# Side-chain changes in a nanobody directed at a bacteriocin immunity protein

The target is a bacteriocin immunity protein: MITLSGKDLIELLDFISPDRESDPEQLETEVSVIKMDKTFASGEGDIRPPGVYAYLTEYPDEGLYGPLGSAE

The starting binder is a nanobody, numbered sequentially along its chain: QVQLVESGGGLVQAGDSLRLSCAASGRDFSNYAMAWFRQAPGKEREFVAAISMSGRTAYYADSVRGRFTISKDNAKNTVNLRMNSLKSEDTAIYYCAARQGGYVRRSVKPSSYDYWGQGTQVTVSS

Structure prediction before any mutation:
């Protein structure tokens, strides 16, 4: 189970549609959300903490965004 | 809230290679897609290359494809541009740029990027 706040939903919206004002088609982008229970390696030498992460469903190789709730 | 500083520019001869670096400071570098743009005198800033948050997906302007390679090191908070077979037409100020999120293939305009370095000059003489 993944529980998200309204702030998390806004953060996801900004992730999938950073240019939505000039390119509203970005709002049609599918996002996949996963929960990582332990520290993990997400790339060459890149260690990430536990948390809820997201990726673009059509472009998973572009990477994982997160953890949610860590942005100021 | 990422700060970007470019380095590695200089004067080189046509046919030479050069490697530009962009050091990023701030948090959550892994959440940023990165790009290089360039601006020649009297011209608008033009897209050169972009790389995804993971560093695994890259996109290039047609004018540099096959000659330039962008790479990203999330552990060292750096982005690099290796430029081979340089031409006089490559003379420009090169800028590192960043944004959160992942649409690199559609992010070819300067307005797609929120954070910019101050630039590094590359001059290619014949």
């Amino acid at each position: 189970m993944i529980t998200l706040s309204g702030k998390d939903l806004i953060e996801l919206l900004d992730f999938i549609s950073p240019d939505r004002e000039s390119d509203p088609e970005q709002l049609e982008t599918e996002v996949s959300v996963i929960k990582m229970d332990k520290t993990f390696a997400s790339g060459e030498g890149d260690i990430r903490p536990p948390g809820v992460y997201a990726y673009l469903t059509e472009y998973p190789d572009e990477g994982l965004y997160g953890p949610l709730g860590s942005a100021e | 809230q990422v700060q970007l500083v470019e380095s590695g520019g200089g004067l080189v001869q046509a046919g030479d290679s050069l490697r530009l670096s962009c050091a990023a400071s701030g948090r959550d570098f892994s959440n940023y897609a990165m790009a290089w743009f360039r601006q020649a005198p009297g011209k608008e800033r033009e897209f050169v290359a972009a790389i995804s948050m993971s560093g695994r997906t890259a996109y290039y302007a047609d004018s540099v494809r096959g000659r330039f390679t962008i790479s990203k090191d999330n552990a060292k908070n750096t982005v690099n541009l290796r430029m081979n077979s340089l031409k006089s037409e490559d003379t420009a100020i090169y800028y590192c740029a960043a944004r959160q999120g992942g649409y690199v293939r559609r992010s070819v305009k300067p307005s797609s990027y929120d954070y910019w370095g101050q630039g590094t000059q590359v001059t290619v003489s014949s």

All structures and outcomes described here are computed, and none rests on a binding measurement.

## N31D/M53R/S112Y

N31D/M53R/S112Y is predicted to leave the binder's hold far looser than that of the starting design. Binder Asn31 originally hydrogen-bonds to target Arg48 and the Gly66 backbone, while Met53 rests against target Phe15, Gly63, Leu64 and Tyr65. Binder Ser112 only grazes target Asp19. The variant cannot be placed reliably, but a charged arginine plausibly suits the largely nonpolar surroundings of Met53 poorly.

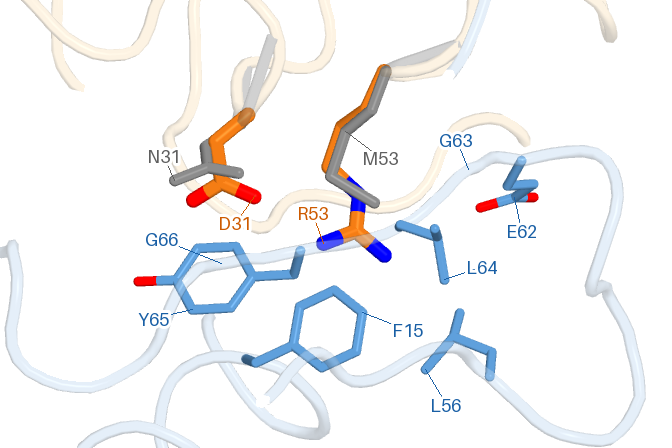
M53R/N31D is overlaid on the earlier pose, with old side chains gray, new ones orange and target residues, including Phe15 and Tyr65, blue. The close-ups each come from a single predicted structure, whose polar contacts are dashed; the discussion ignores those that don't recur across predictions.

## M53A/V104L

With M53A/V104L, the modelled association deteriorates sharply, and no dependable binding geometry emerges. Alanine is probably too short to replace methionine against target Phe15 and Tyr65. Binder Val104 only brushes target Glu62 beforehand, although its replacement may share the blame.

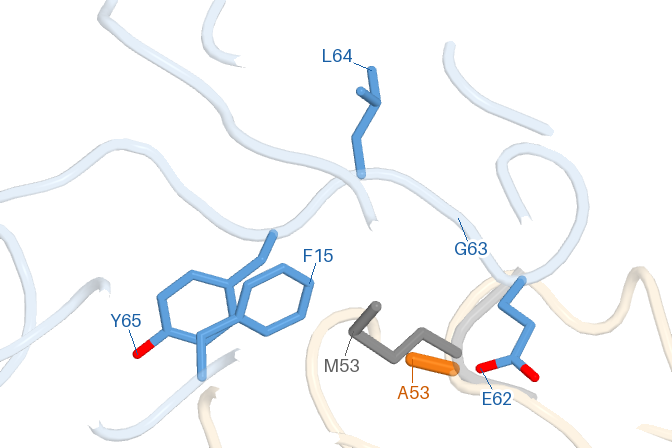
M53A is overlaid on the earlier pose beside target Phe15, Leu64 and Tyr65.

## N31F/G101M

The expectation is that N31F/G101M greatly weakens binding. Phenylalanine lacks the amide with which binder Asn31 can both donate and accept hydrogen bonds, and methionine adds bulk where Gly101 skims target Phe15. Lost bonding and crowding are both possible causes, since the new contacts are uncertain.

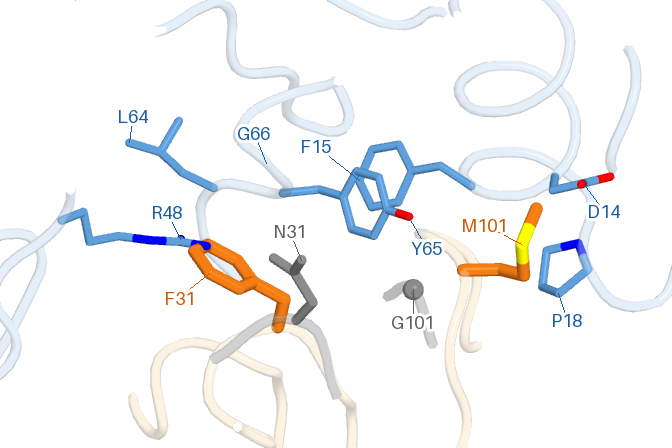
N31F/G101M is overlaid on the earlier pose near target Phe15, Arg48 and Tyr65.

## N31M/V104R/R105F

The N31M/V104R/R105F variant is predicted to be much less able to bind. It removes the Asn31 amide again, introduces a long cation near target Glu62, and replaces binder Arg105, which lies against target Tyr59. No reliable complex is obtained, so any attraction to the glutamate appears insufficient to offset the combined costs.

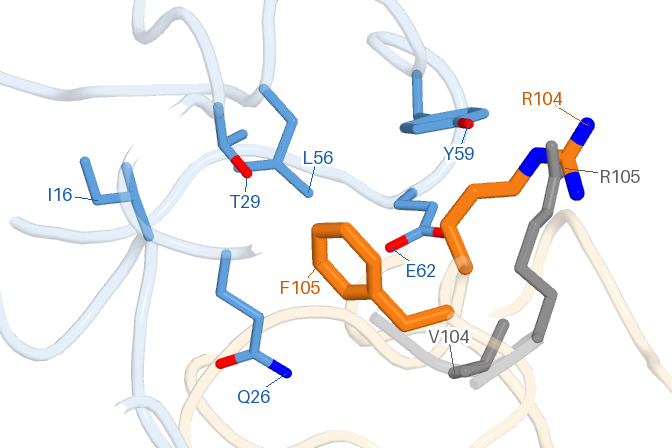
R105F/V104R is overlaid on the earlier pose near target Tyr59 and Glu62.

## Y103K/S111E

Y103K/S111E leaves the computed hold far looser, with no well-defined placement. In the current lead, binder Tyr103 leans on target Gln26 and Ser111 lightly touches target Asp19. Lysine gives up the aromatic surface, while glutamate may be repelled by the nearby aspartate.

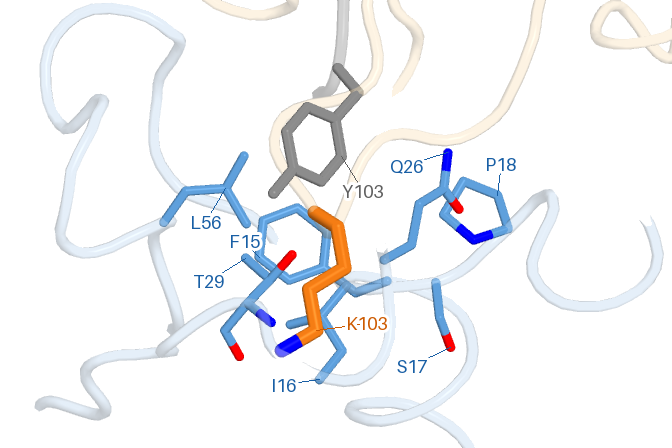
Y103K is overlaid on the earlier pose near target Pro18, Gln26 and Leu56.

## R27L/N31V

With R27L/N31V, the predicted association worsens. Binder Arg27 previously hydrogen-bonds to the backbone of target Ser70, and Asn31 to target Arg48 and Gly66. The variant's orientation is uncertain, but neither aliphatic side chain could supply those bonds, which may explain the decline.

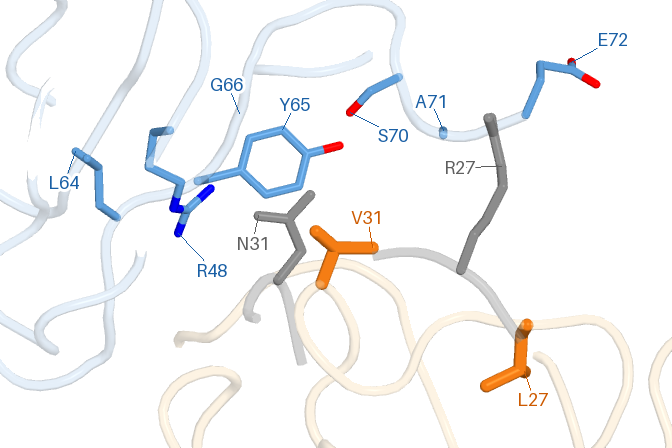
N31V/R27L is shown with target Arg48, Gly66 and Ser70.

## S54T/T57R

S54T/T57R is expected to weaken binding. Binder Ser54 hydrogen-bonds to the backbone of target Asp61 and Glu62, residues that Thr57 scarcely reaches. Threonine at 54 keeps the hydroxyl but adds a methyl group that may disturb this close approach. Without a trustworthy model of the complex, the role of the new arginine remains unclear.

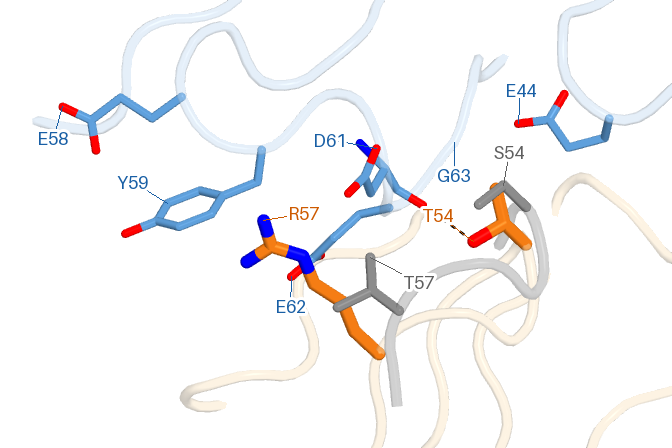
S54T/T57R is shown with target Asp61, Glu62 and Gly63.

## Q100P/G102L/R105G

The Q100P/G102L/R105G variant is computed to be less able to bind, and its position is unresolved. Beforehand, binder Gln100 grazes target Tyr65, and Gly102 grazes target Phe15, Leu56 and Glu62. Adding proline and moving a glycine could reshape the binder's third binding loop, CDR3, which also loses the arginine lying against target Tyr59. The starting design remains the current lead.

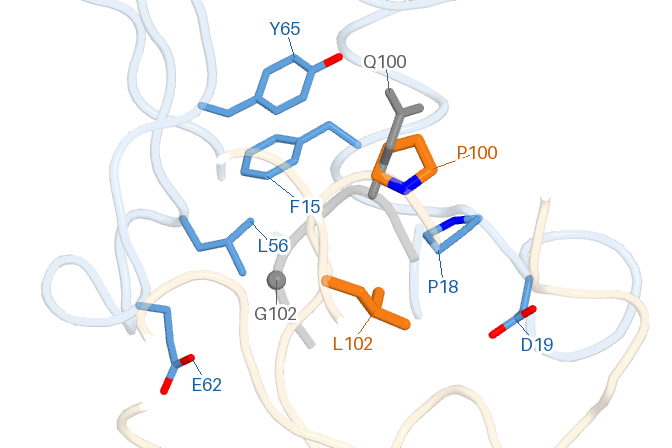
G102L/Q100P is shown with target Phe15, Leu56 and Tyr65.

## Y103H/V104I/S112G

Y103H/V104I/S112G leaves the predicted hold tighter, and all three changes are carried forward. Binder His103 gives up the tyrosine's contact with target Gln26 and lightly touches target Leu56 and Glu62. Ile104, one carbon larger than valine, now sits against that glutamate, while Gly112 remains at the fringe of target Asp19.

Closer packing around Glu62 may explain the gain, although no single change is isolated. The improvement comes despite the loss of the bond from binder Arg27 to target Ser70.

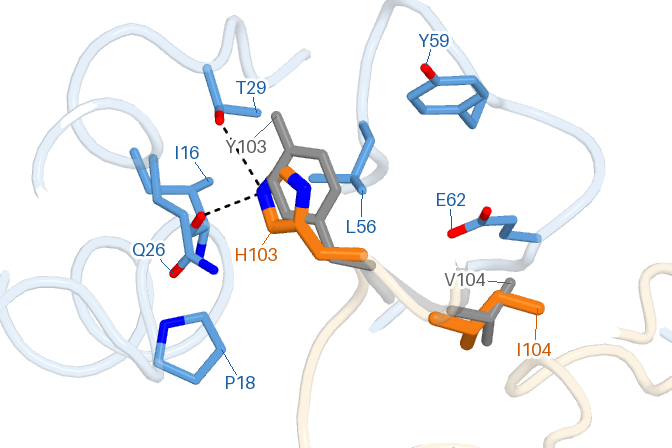
Y103H/V104I is shown with target Gln26, Leu56 and Glu62.

## M53S/R105K/D114K

With M53S/R105K/D114K, the modelled association falls far below that of the current lead. Binder Ser53 hydrogen-bonds to the backbone of target Glu62 but loses methionine's packing with target Phe15, Gly63 and Tyr65. Binder positions 105 and 114 have no persistent contact before or after, and the salt bridge from Arg99 to target Asp19 disappears. A likely reading is that a small polar group cannot replace the nonpolar surface at 53.

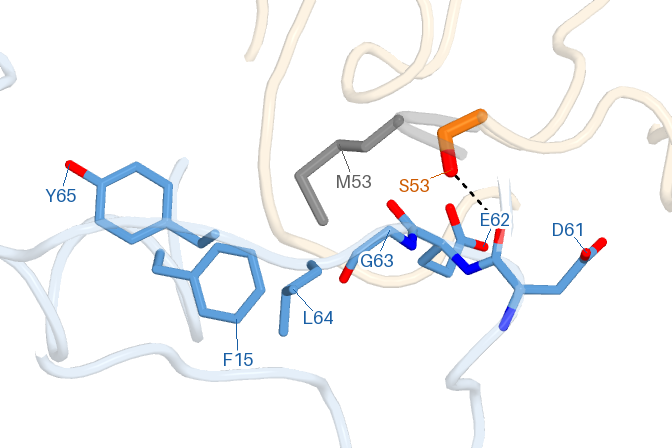
M53S is shown with target Phe15, Glu62 and Tyr65.

## A33V/M53S/S107N

The prediction is that A33V/M53S/S107N severely weakens binding, leaving no credible arrangement of the complex. Neither binder Ala33 nor Ser107 steadily contacts the target in the current lead. Suspicion therefore falls again on losing Met53, although valine at 33 could act indirectly.

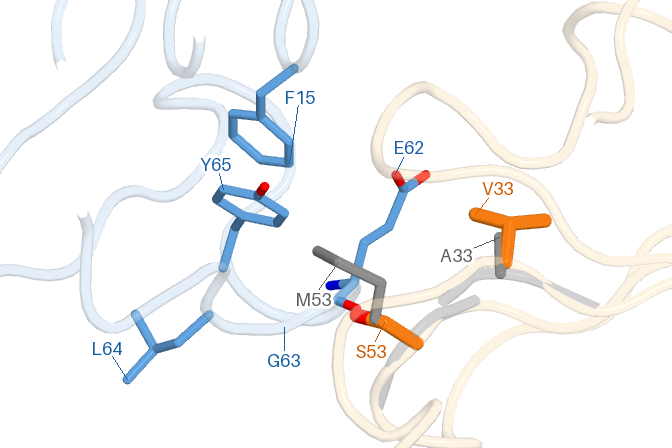
M53S/A33V is overlaid on the earlier pose near target Phe15, Gly63 and Tyr65.

## S54G/Q100E/G102L

The S54G/Q100E/G102L variant is expected to bind much less well. Glycine removes the binder hydroxyl that bonds to target Asp61. Binder Gln100, which now rests on target Tyr65, becomes an acid facing an already acidic protein, and leucine adds bulk near target Phe15. Each could contribute, but the model is too uncertain to distinguish them.

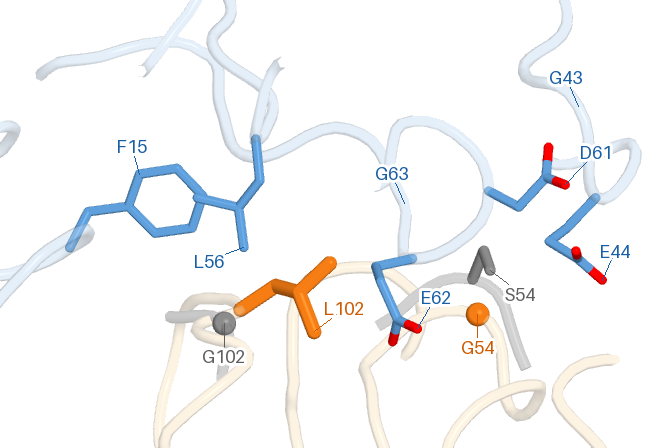
G102L/S54G is shown with target Phe15, Asp61 and Glu62.

## S54G/Q100Y/H103Y

S54G/Q100Y/H103Y leaves the modelled hold much looser and the new contacts undetermined. The binder exchanges Gln100 for a larger ring beside target Tyr65 and restores tyrosine where His103 approaches target Leu56 and Glu62. Loss of the Ser54 hydroxyl is shared with the previous round, which suggests, without proving, that it matters.

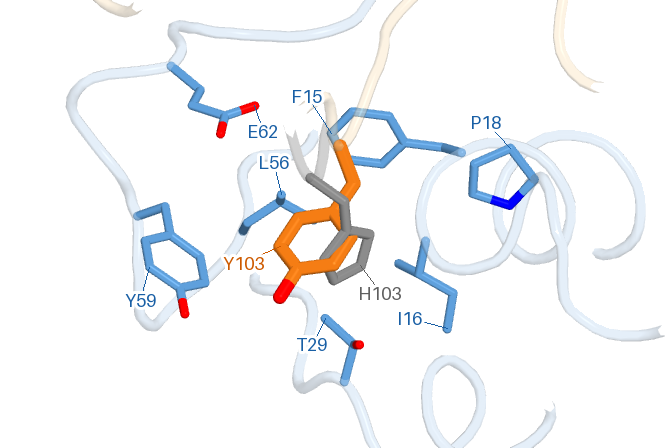
H103Y is shown with target Leu56, Tyr59 and Glu62.

## S107N/D114K

With S107N/D114K, the predicted association improves greatly, and both changes join the current lead. Binder Asn107 hydrogen-bonds to target Gln26, whereas the shorter serine had no stable partner. The backbone of binder Arg106 also bonds to Gln26, and Lys109 engages the side chain and backbone of target Ser22. The salt bridge from binder Arg99 to target Asp19 is lost.

Binder Lys114 makes no lasting contact, but replacing an acid with a base may help at a distance against this acidic target. Their separate contributions are unknown. Each change appeared earlier in an unfavorable variant containing M53S, which strengthens the case against that substitution.

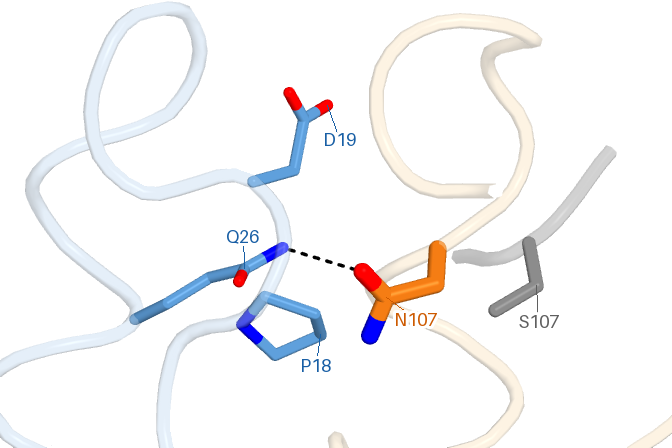
S107N is shown with target Pro18, Asp19 and Gln26.

## S52Y/S54T

S52Y/S54T is expected to weaken binding substantially. Binder Ser52 fits against target Glu62, and Ser54 bonds to the target backbone at Asp61 and Glu62. Enlarging both may push the second binding loop, CDR2, away from this segment, though no reliable structure is available to confirm it.

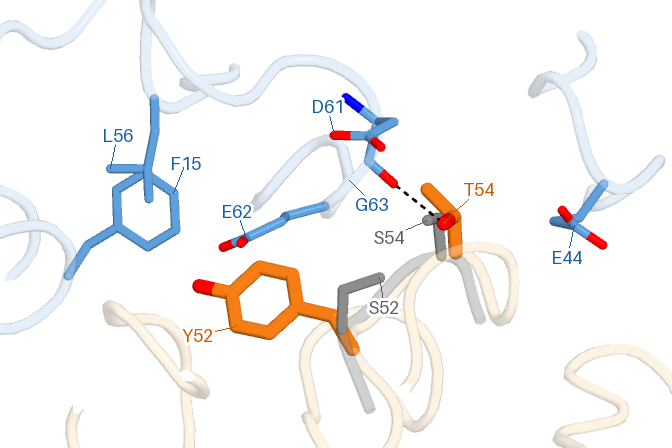
S54T/S52Y is shown with target Asp61, Glu62 and Gly63.

## M53A/R56G

The M53A/R56G variant is predicted to be far less able to bind and has no settled placement. In the current lead, binder Arg56 hydrogen-bonds to the backbone of target Asp61, and Met53 covers target Phe15, Gly63 and Tyr65. Truncating both probably costs CDR2 polar and nonpolar support together.

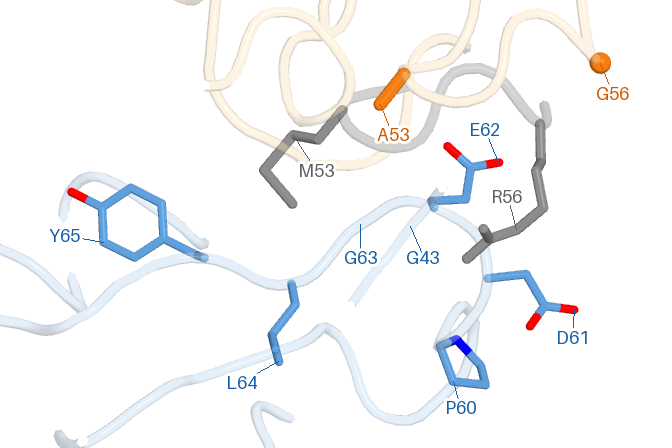
M53A/R56G is shown with target Asp61, Gly63 and Tyr65.

## S54H/G102Q/K109N

S54H/G102Q/K109N leaves the computed hold far looser, despite several new contacts. Binder His54 trades the bond to target Asp61 for bonds to the backbone of target Ser42 and Leu64. Gln102 engages target Ile16 and Pro18 but loses glycine's backbone bond to target Phe15, and Asn109 no longer reaches target Ser22.

Elsewhere, binder Arg99 regains its salt bridge, while His103 loses its bond to target Glu62, and Arg106 and Asn107 lose theirs to target Gln26. Disruption of this CDR3 network seems to outweigh the gains.

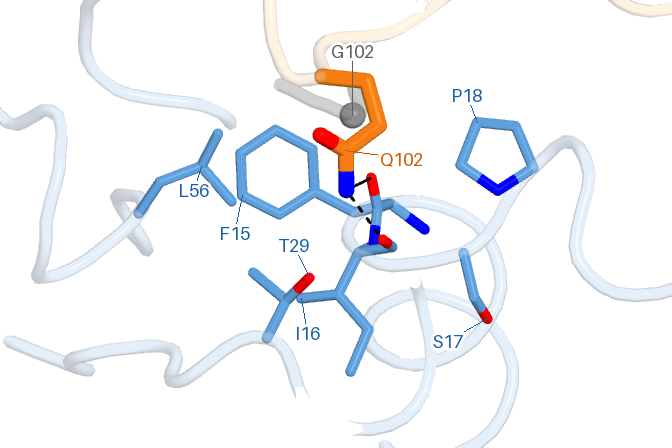
G102Q is shown with target Phe15, Ile16 and Pro18.

## Y103H/V104I/S107N/S112G/D114K

The best design combines Y103H/V104I/S112G with S107N/D114K. It is predicted to bind far better than the starting nanobody, and its interface is modelled with moderate confidence.

Its sequence is: QVQLVESGGGLVQAGDSLRLSCAASGRDFSNYAMAWFRQAPGKEREFVAAISMSGRTAYYADSVRGRFTISKDNAKNTVNLRMNSLKSEDTAIYYCAARQGGHIRRNVKPSGYKYWGQGTQVTVSS

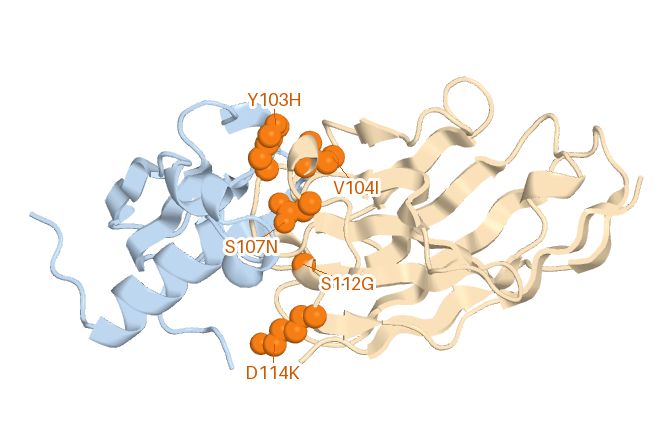
The final complex shows the target in pale blue, the binder in pale orange and the changed side chains as orange spheres.

The predictions favor a binder that keeps a long nonpolar side chain, Met53, against target Phe15, Gly63 and Tyr65. They prefer small serines at binder positions 52 and 54, beside target Asp61 and Glu62, and the amide of Asn31 between target Arg48 and Gly66.

In CDR3, they favor glycine at 102 next to target Phe15, with a compact polar ring at 103 and isoleucine at 104 around target Glu62. Farther along, polar and basic residues are preferred: binder Arg106 pairs with target Asp23 and Glu25, Asn107 with target Gln26, Lys109 with target Ser22, and Ser111 with target Asp19 and Ser22. The original bonds made by binder Arg27 and Arg99 appear dispensable.

The predictions disfavor shortening or charging Met53, replacing Asn31 or Ser54, enlarging Gly102, and adding acidic residues at the interface. Because every round combines changes, these preferences are inferences from recurring patterns and modelled contacts.